The binder covered a patch of helices and connecting loops on an HTH luxR-type domain-containing protein from Bacillota. The helices offered methionine, leucine and tyrosine side chains with charged residues nearby, while the loops offered mostly polar side chains and backbone groups available for hydrogen bonding.

Target sequence, possibly one domain of the full protein: MSTYRPEKILDRLTPREIELLQKLVQSQSMKELAKELYISERTLYNHLTNIYSKLDASNLIEAYNKAMELGYINPVM

Starting binder, an antibody Fv: VH: QVQLQESGPGLVAPSQSLSITCTVSGFSLTDYNVNWVRQPPGKGLEWLGMIRKGGSTAYNSALKSRLSISKDNSKSQVFLKMNSLHTDDTARYYCAREEGPSLDYWGQGTTVTVSS VL: DIVLTQSPASLSASVGETVTITCRASGNIIDVLAWYQQKQGKSPQLLVYYASNLADGVPSRFSGSGSGTQYSLKINSLQPDDFGSYYCQHSLSVSTFGGGTKLEIK

This is the structural model for those sequences.
Amino acid sequence: MSTYRPEKILDRLTPREIELLQKLVQSQSMKELAKELYISERTLYNHLTNIYSKLDASNLIEAYNKAMELGYINPVM
Amino acid sequence: QVQLQESGPGLVAPSQSLSITCTVSGFSLTDYNVNWVRQPPGKGLEWLGMIRKGGSTAYNSALKSRLSISKDNSKSQVFLKMNSLHTDDTARYYCAREEGPSLDYWGQGTTVTVSS
Amino acid sequence: DIVLTQSPASLSASVGETVTITCRASGNIIDVLAWYQQKQGKSPQLLVYYASNLADGVPSRFSGSGSGTQYSLKINSLQPDDFGSYYCQHSLSVSTFGGGTKLEIK
Repeated sequence: MSTYRPEKILDRLTPREIELLQKLVQSQSMKELAKELYISERTLYNHLTNIYSKLDASNLIEAYNKAMELGYINPVM
Repeated sequence: QVQLQESGPGLVAPSQSLSITCTVSGFSLTDYNVNWVRQPPGKGLEWLGMIRKGGSTAYNSALKSRLSISKDNSKSQVFLKMNSLHTDDTARYYCAREEGPSLDYWGQGTTVTVSS
Repeated sequence: DIVLTQSPASLSASVGETVTITCRASGNIIDVLAWYQQKQGKSPQLLVYYASNLADGVPSRFSGSGSGTQYSLKINSLQPDDFGSYYCQHSLSVSTFGGGTKLEIK
């Protein structure tokens, strides 16, 4: 019975972006993470800029905290 | 040839507004972000803000209540507006193209002096 | 917001010496750090991006290193053309510059 209205697009984090954010918080090196994931530093940077834009964040810790507040990431237990 | 050129008023009185135009060539504003950076005489670089290829903006948190950045893609122009000028706003103002996280091409800058 | 602290604020060195300039971030910036050279009266020029990648045309005597919150720019065998000011920058959504390092001829 519900009607879906696709005219409004929500900027949600993708599963890939959630995974990347969790890994980046644990990493000291974009270069090493990019190598681990078999992607370029430029590609990883582009993902980060999208994540920060979607979360309205200006640093990694803020992005991670906002992702937790929005329910994308569970708090460490 | 990638080029950026700033054009500004030169001398502005305190409490007035500053408007600077960055005219770009050799690339499209739909493909690259553009940043604004200033440098007071004898001092370091201070990031002011940026406009992304898609039109969204980000600003230096200390200045954002006074700053507005916009662009006209068809005219290849980026605009900086700063309100409520102080003499401390005296600086050389640069626009620069962003490639990834870094600024690979800079304009020559335009000097703005805020004085009575 | 991330704060970048450069040291030293100034230094004097002779041609042929090796110098190191440091940039410390107030939080992890994951190698998203650039270095710029600015000669007096000129616009800044990009030297290093992603902490350790040399920009096109930059001599190999320049090198960047570091991770996390600690980063360095090393200049081997200083040349007369290397004197000027150096700035680090972190840019990810918002951006900030370090306070700069003035490298003067001794």

Binder residues carry the prefix H: (heavy chain) or L: (light chain), and target residues carry none. Numbering is sequential along each chain and follows no antibody scheme. All structures and outcomes here were model predictions, and experiments might show something different. Each step was made on, and compared with, the baseline, meaning the best design up to that point.

Step 1 made the substitution L:Y50R in CDR-L2, where the tyrosine had rested against M30, E41 and Y45. The calculation strongly disfavored it, and the binder could no longer be placed reliably. Arginine might have paired with E41, but it was probably a poor replacement for a flat ring lying against methionine and another tyrosine.

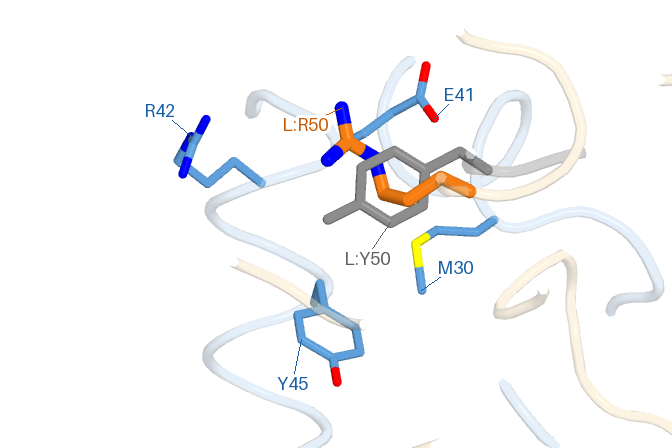
L:Y50R near M30, E41, R42 and Y45, with the old side chain in gray, the new one in orange and target residues in blue. Dashes in these pictures mark polar contacts in a single prediction; some don't hold up in repeat predictions, and the text doesn't count them.

Step 2 combined L:S52P with L:L92A. The serine had only grazed K31, whereas the CDR-L3 leucine had nestled among Y45, L48, T49 and Y52. The pair was computed to be highly unfavorable and gave no dependable binding mode. Alanine likely left a largely nonpolar patch uncovered, although proline could also have distorted CDR-L2.

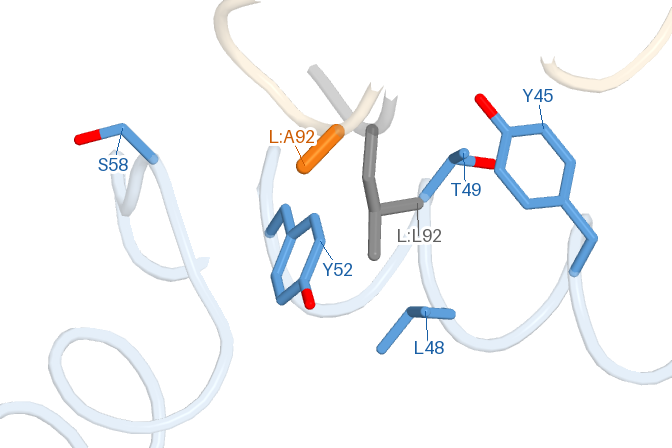
L:L92A beside Y45, L48, T49 and Y52.

Step 3 introduced H:E99D, L:L92R and L:S93T. H:E99 had formed a salt bridge with R42, L:L92 had covered the patch around L48, and L:S93 had touched Y52 while hydrogen bonding to the A57 backbone. This set was heavily disfavored by the calculation, leaving the complex poorly defined. A charge on the nonpolar patch was one plausible cause, and the shorter reach of aspartate another.

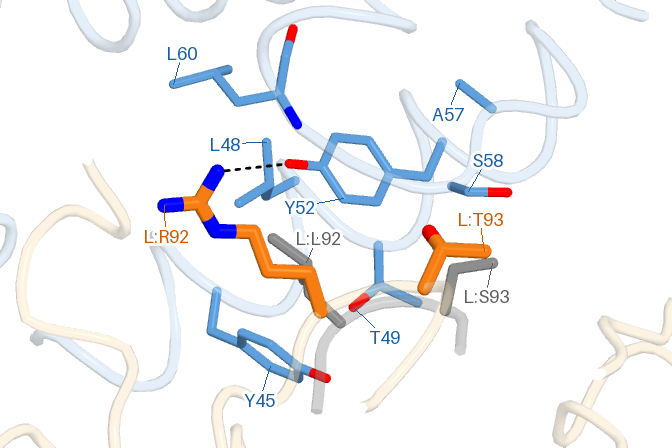
L:L92R and L:S93T with Y45, L48, T49, Y52 and A57.

In step 4, L:N28Q lengthened a CDR-L1 side chain that had hydrogen bonded to the S27 backbone, and L:L92D replaced the leucine lying against L48 and its neighbors. The result was computed to be very unfavorable, with no trustworthy placement. Stripping water from an aspartate would be costly there, though this step did not separate the two substitutions.

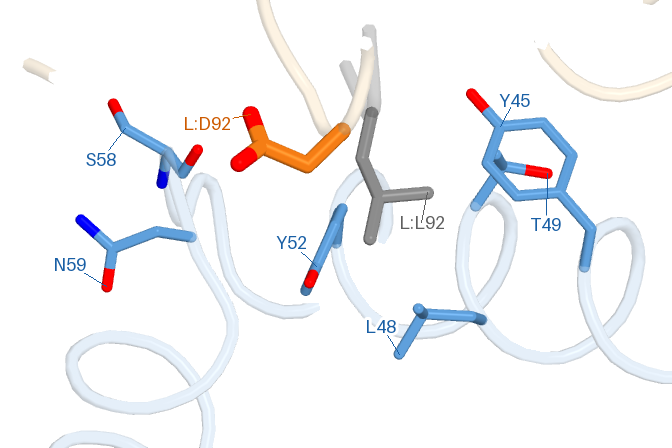
L:L92D facing Y45, L48, T49 and Y52.

Step 5 tested L:V94S, at a CDR-L3 valine that had leaned on S58. It was computed to be about neutral and was not kept. Serine made no lasting contact, and the hydrogen bonds from L:N28 to S27 and from L:G68 to Q28 also disappeared, suggesting that none of these interactions was essential in this pose.

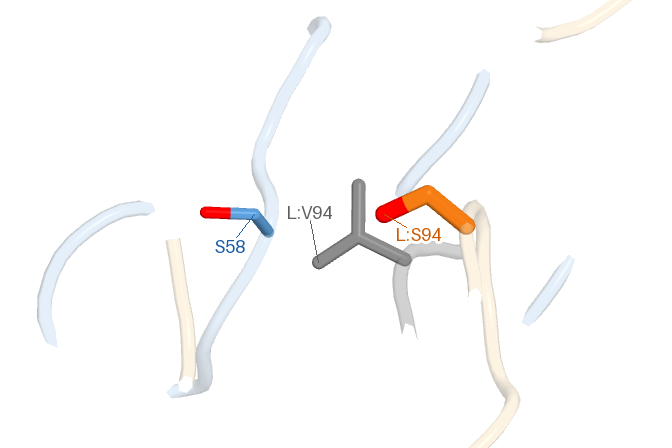
L:V94S next to S58.

Step 6 paired H:G100N with L:I30Y. The CDR-H3 glycine had brushed Y45, and the CDR-L1 isoleucine had shared a backbone-to-backbone hydrogen bond with M30. The calculation disfavored the pair by a wide margin and found no convincing arrangement. Tyrosine may have been too bulky where the backbones met, or losing glycine may have strained CDR-H3.

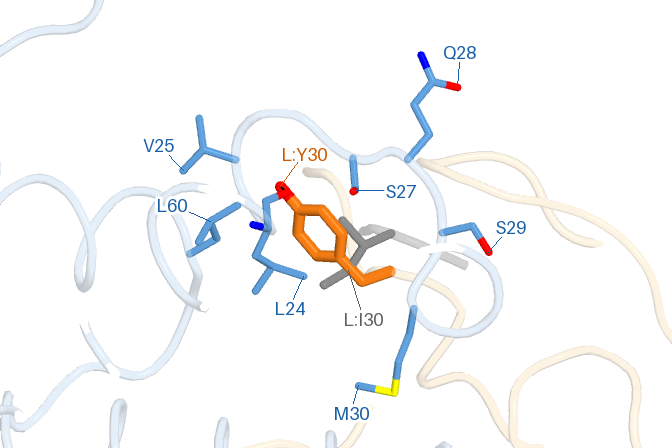
L:I30Y among L24, Q28, S29, M30 and L60.

Step 7 brought together L:D31N, L:S91R and L:S93T. L:D31 had sat against S29, hydrogen bonding to it and to the backbone of M30 and K31. L:S91 had lightly touched Y45, and L:S93 had contacted Y52 and A57. The combination was computed to be strongly unfavorable, and its contacts were too uncertain to read. A neutral amide may have suited those backbone groups less than a carboxylate did, and arginine may have crowded Y45.

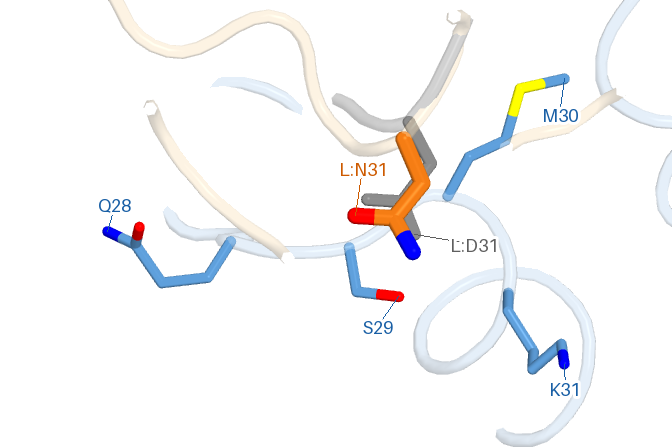
L:D31N alongside Q28, S29, M30 and K31.

Step 8 enlarged two CDR-L1 neighbors through L:D31W and L:V32L. The aspartate had engaged the stretch from S29 to K31, and the valine had lain against M30 and Y45. The calculation disfavored this variant and could not settle on its position. Tryptophan lacks the hydrogen bond acceptors of aspartate, a likely liability, but the leucine's share remained unknown.

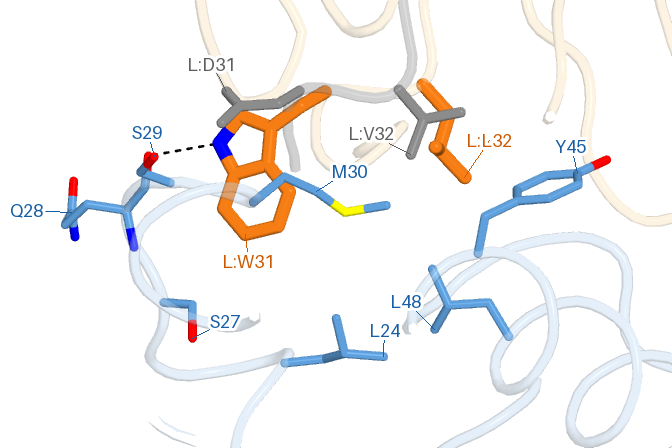
L:D31W and L:V32L near Q28, S29, M30 and Y45.

Step 9 made L:N28T, L:L92P and L:V94I, at residues that had contacted the S27 backbone, the patch around L48, and S58, respectively. Together they were computed to be unfavorable. Proline and isoleucine kept their predecessors' partners, threonine met I61 instead of S27, and the L:G68 bond to Q28 was lost. Since step 5 had tolerated losing both hydrogen bonds, a poorer fit or a backbone constraint from proline was a possible explanation.

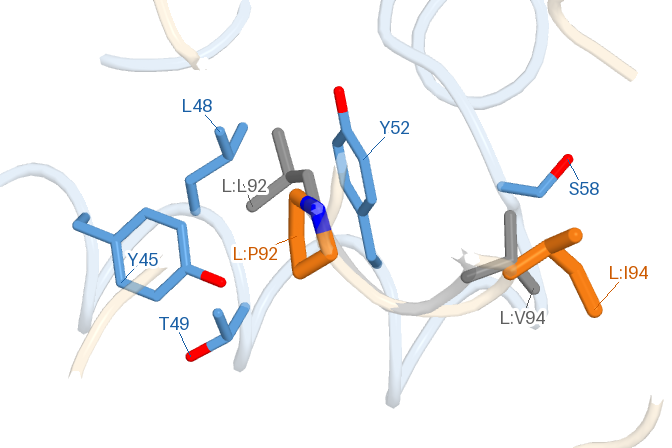
L:L92P and L:V94I with Y45, L48, T49, Y52 and S58.

Step 10 applied H:R52N and L:S93N to what was still the starting design. The CDR-H2 arginine had made no consistent target contact, while the serine had touched Y52 and bonded to the A57 backbone. The calculation favored the pair, which entered the baseline. L:N93 hydrogen bonded to the T49 backbone, and H:N52 had no regular partner. Either the new bond or the removal of a long, charged side chain could have helped.

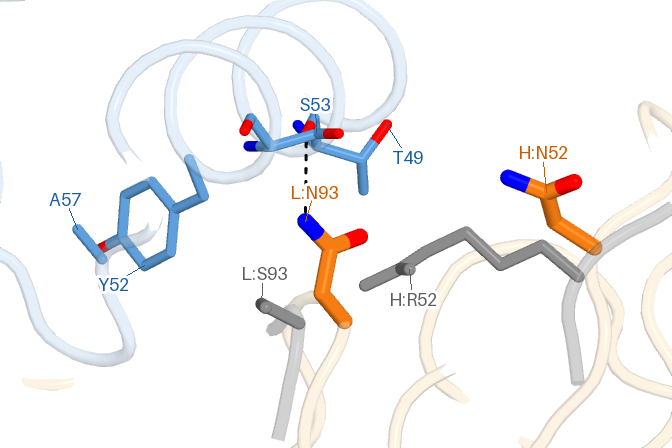
L:S93N and H:R52N shown with T49, Y52, S53 and A57.

Step 11 tried L:L92D by itself, where the leucine still lay among Y45, L48, T49 and Y52. It was computed to be highly unfavorable, and no reliable complex emerged. Aspartate alone was thus enough to do the damage, supporting the inference that this patch needed nonpolar cover and tolerated a buried charge poorly.

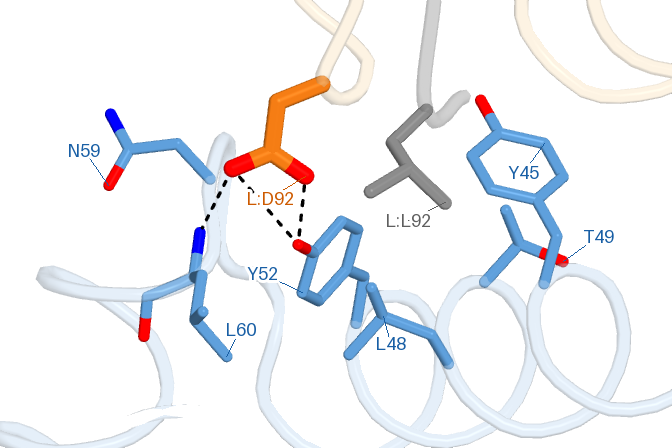
L:L92D near Y45, L48, T49, Y52 and L60.

Step 12 joined H:G100S, at the glycine that skimmed Y45, to L:N93L, at the asparagine bonded to T49. The calculation neither favored nor disfavored them appreciably, so the baseline stood. Serine settled against Y45, leucine reached Y52 and S53, and the L:Y50 backbone gained a hydrogen bond to K31. These gains may have been offset as L:Y50 left Y45, L:D31 lost its bond to M30, and L:N53 lost its bond to E41.

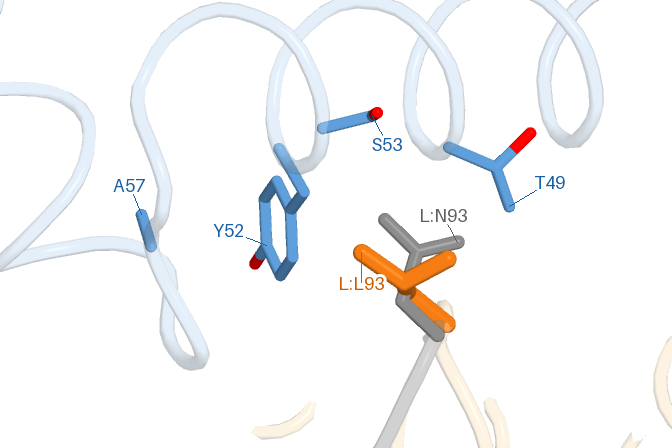
L:N93L beside T49, Y52, S53 and A57.

Step 13 comprised H:G54K, L:L92Y and the reversion L:N93S. The CDR-H2 glycine had lacked a stable contact, the leucine had covered the patch around L48, and the asparagine had bonded to T49. The set was computed to be favorable and became the baseline.

The binder shifted on the target. L:Y92 lay against L60 and I61 and formed backbone-to-backbone hydrogen bonds with them, while L:S93 touched I61. CDR-H2 joined the interface, with H:K54 bonding to the S53 backbone, H:N52 and H:S56 bonding to D56, and H:M50 resting on S58. The contacts of H:E99 with R42, H:P101 with Y45 and L:D1 with S58 were lost. The new interactions apparently outweighed the old, but no single substitution could be credited.

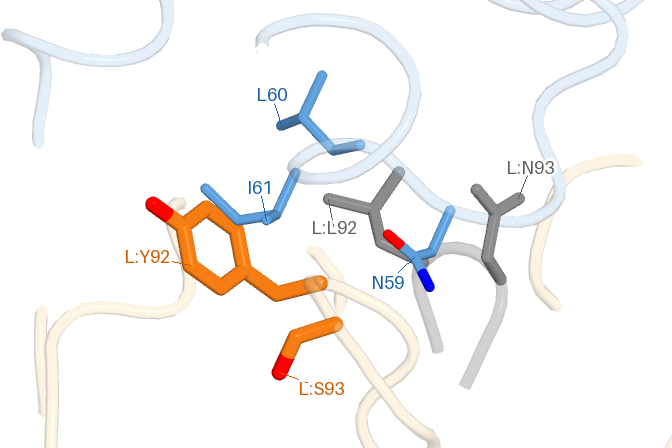
L:L92Y and L:N93S with N59, L60 and I61, the old binder laid onto the new pose.

Step 14 made H:S56L and L:V94F, replacing a serine bonded to D56 and a valine in marginal contact with N59. The calculation strongly disfavored them and left the binding mode unresolved. A leucine side chain could offer D56 no hydrogen bond, and phenylalanine may have lacked room beside N59.

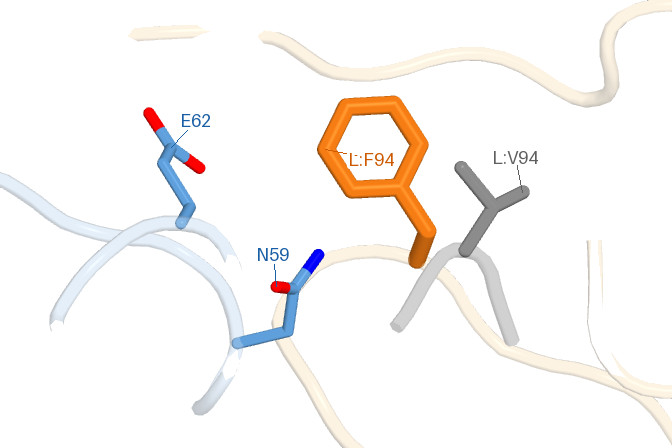
L:V94F near N59 and E62, the variant laid onto the earlier design's pose.

In step 15, H:S56N alone changed that same partner of D56. The substitution was computed to be unfavorable. Asparagine kept the hydrogen bond and added close contact with D56, so the contacts did not explain the result. The site may simply have suited a smaller side chain.

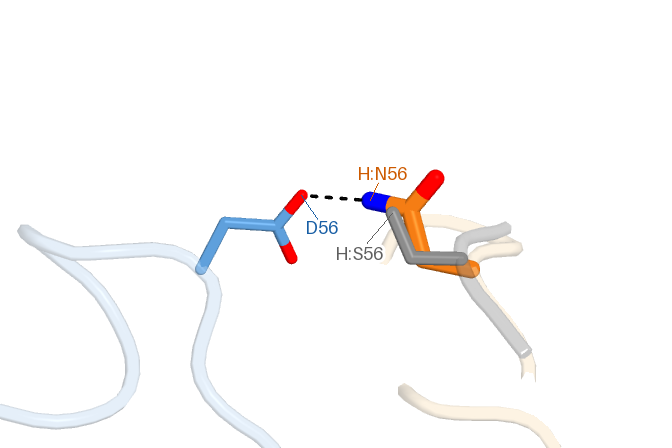
H:S56N next to D56.

Step 16 combined L:D31L with the framework substitution L:Y49R. The aspartate had lain against S29 and M30 and bonded to the M30 backbone, while the tyrosine had only just reached Y45. This variant was sharply disfavored by the calculation, with no credible placement. As in steps 7 and 8, losing the carboxylate was a likely contributor, though arginine could have added its own cost.

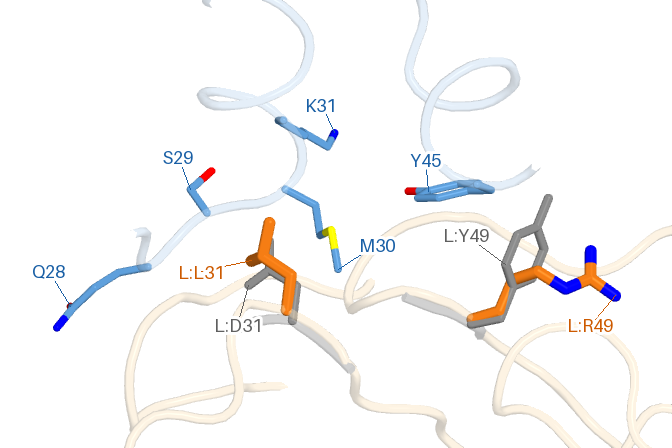
L:D31L and L:Y49R with S29, M30, K31 and Y45, the variant laid onto the earlier design's pose.

Step 17 made L:V32I, adding one carbon to a side chain that had been in only faint contact with M30 in the shifted pose. The calculation favored it, and it was kept. Isoleucine fitted against M30 and L60, L:D31 gained a hydrogen bond to the K31 backbone, and L:I30 lost contact with S27. The extra carbon probably filled a small nonpolar gap.

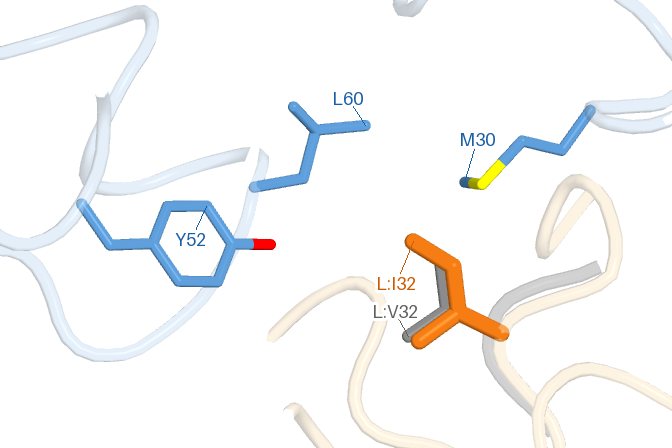
L:V32I among M30, Y52 and L60.

The best design overall came from step 17 and carried H:R52N, H:G54K, L:V32I and L:L92Y. It was computed to be far more favorable than the start, and its interface was predicted with confidence.

Final sequence: VH: QVQLQESGPGLVAPSQSLSITCTVSGFSLTDYNVNWVRQPPGKGLEWLGMINKKGSTAYNSALKSRLSISKDNSKSQVFLKMNSLHTDDTARYYCAREEGPSLDYWGQGTTVTVSS VL: DIVLTQSPASLSASVGETVTITCRASGNIIDILAWYQQKQGKSPQLLVYYASNLADGVPSRFSGSGSGTQYSLKINSLQPDDFGSYYCQHSYSVSTFGGGTKLEIK

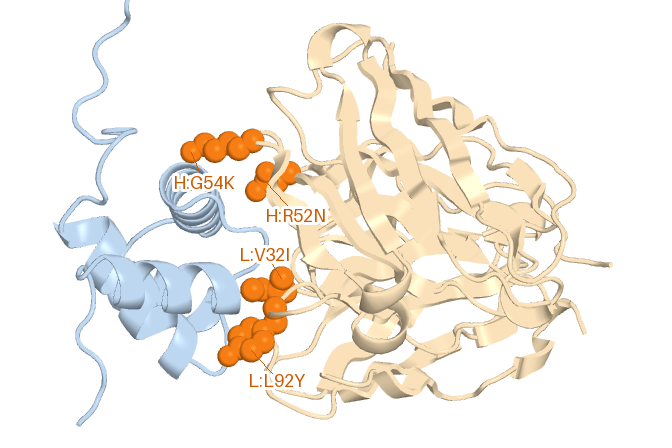
The whole final complex, with the target in pale blue, the binder in pale orange and the side chains that differ from the start as orange spheres.

Against this target, the predictions favored a light chain that combined nonpolar cover with hydrogen bonds to the target backbone. In CDR-L1, this meant branched aliphatic side chains at L:I30 and L:I32, over M30 and L60, flanking a short acidic one at L:D31 that bonded to S29, M30 and K31 and formed a salt bridge with K31. Aromatic residues suited L:Y50, against M30 and Y45, and L:Y92, against L60 and I61 in the shifted pose. L:N28, L:N53 and L:G68 added further hydrogen bonds. On the heavy chain, the favored arrangement placed polar donors at H:N52, H:K54 and H:S56 toward D56 and the S53 backbone, with H:M50 covering S58.

The clearest things to avoid, each disfavored on its own, were aspartate at light position 92, arginine in place of L:Y50 and asparagine in place of the smaller H:S56. The predictions also went against every variant that replaced L:D31 or enlarged L:I30, although those substitutions were only tried alongside others.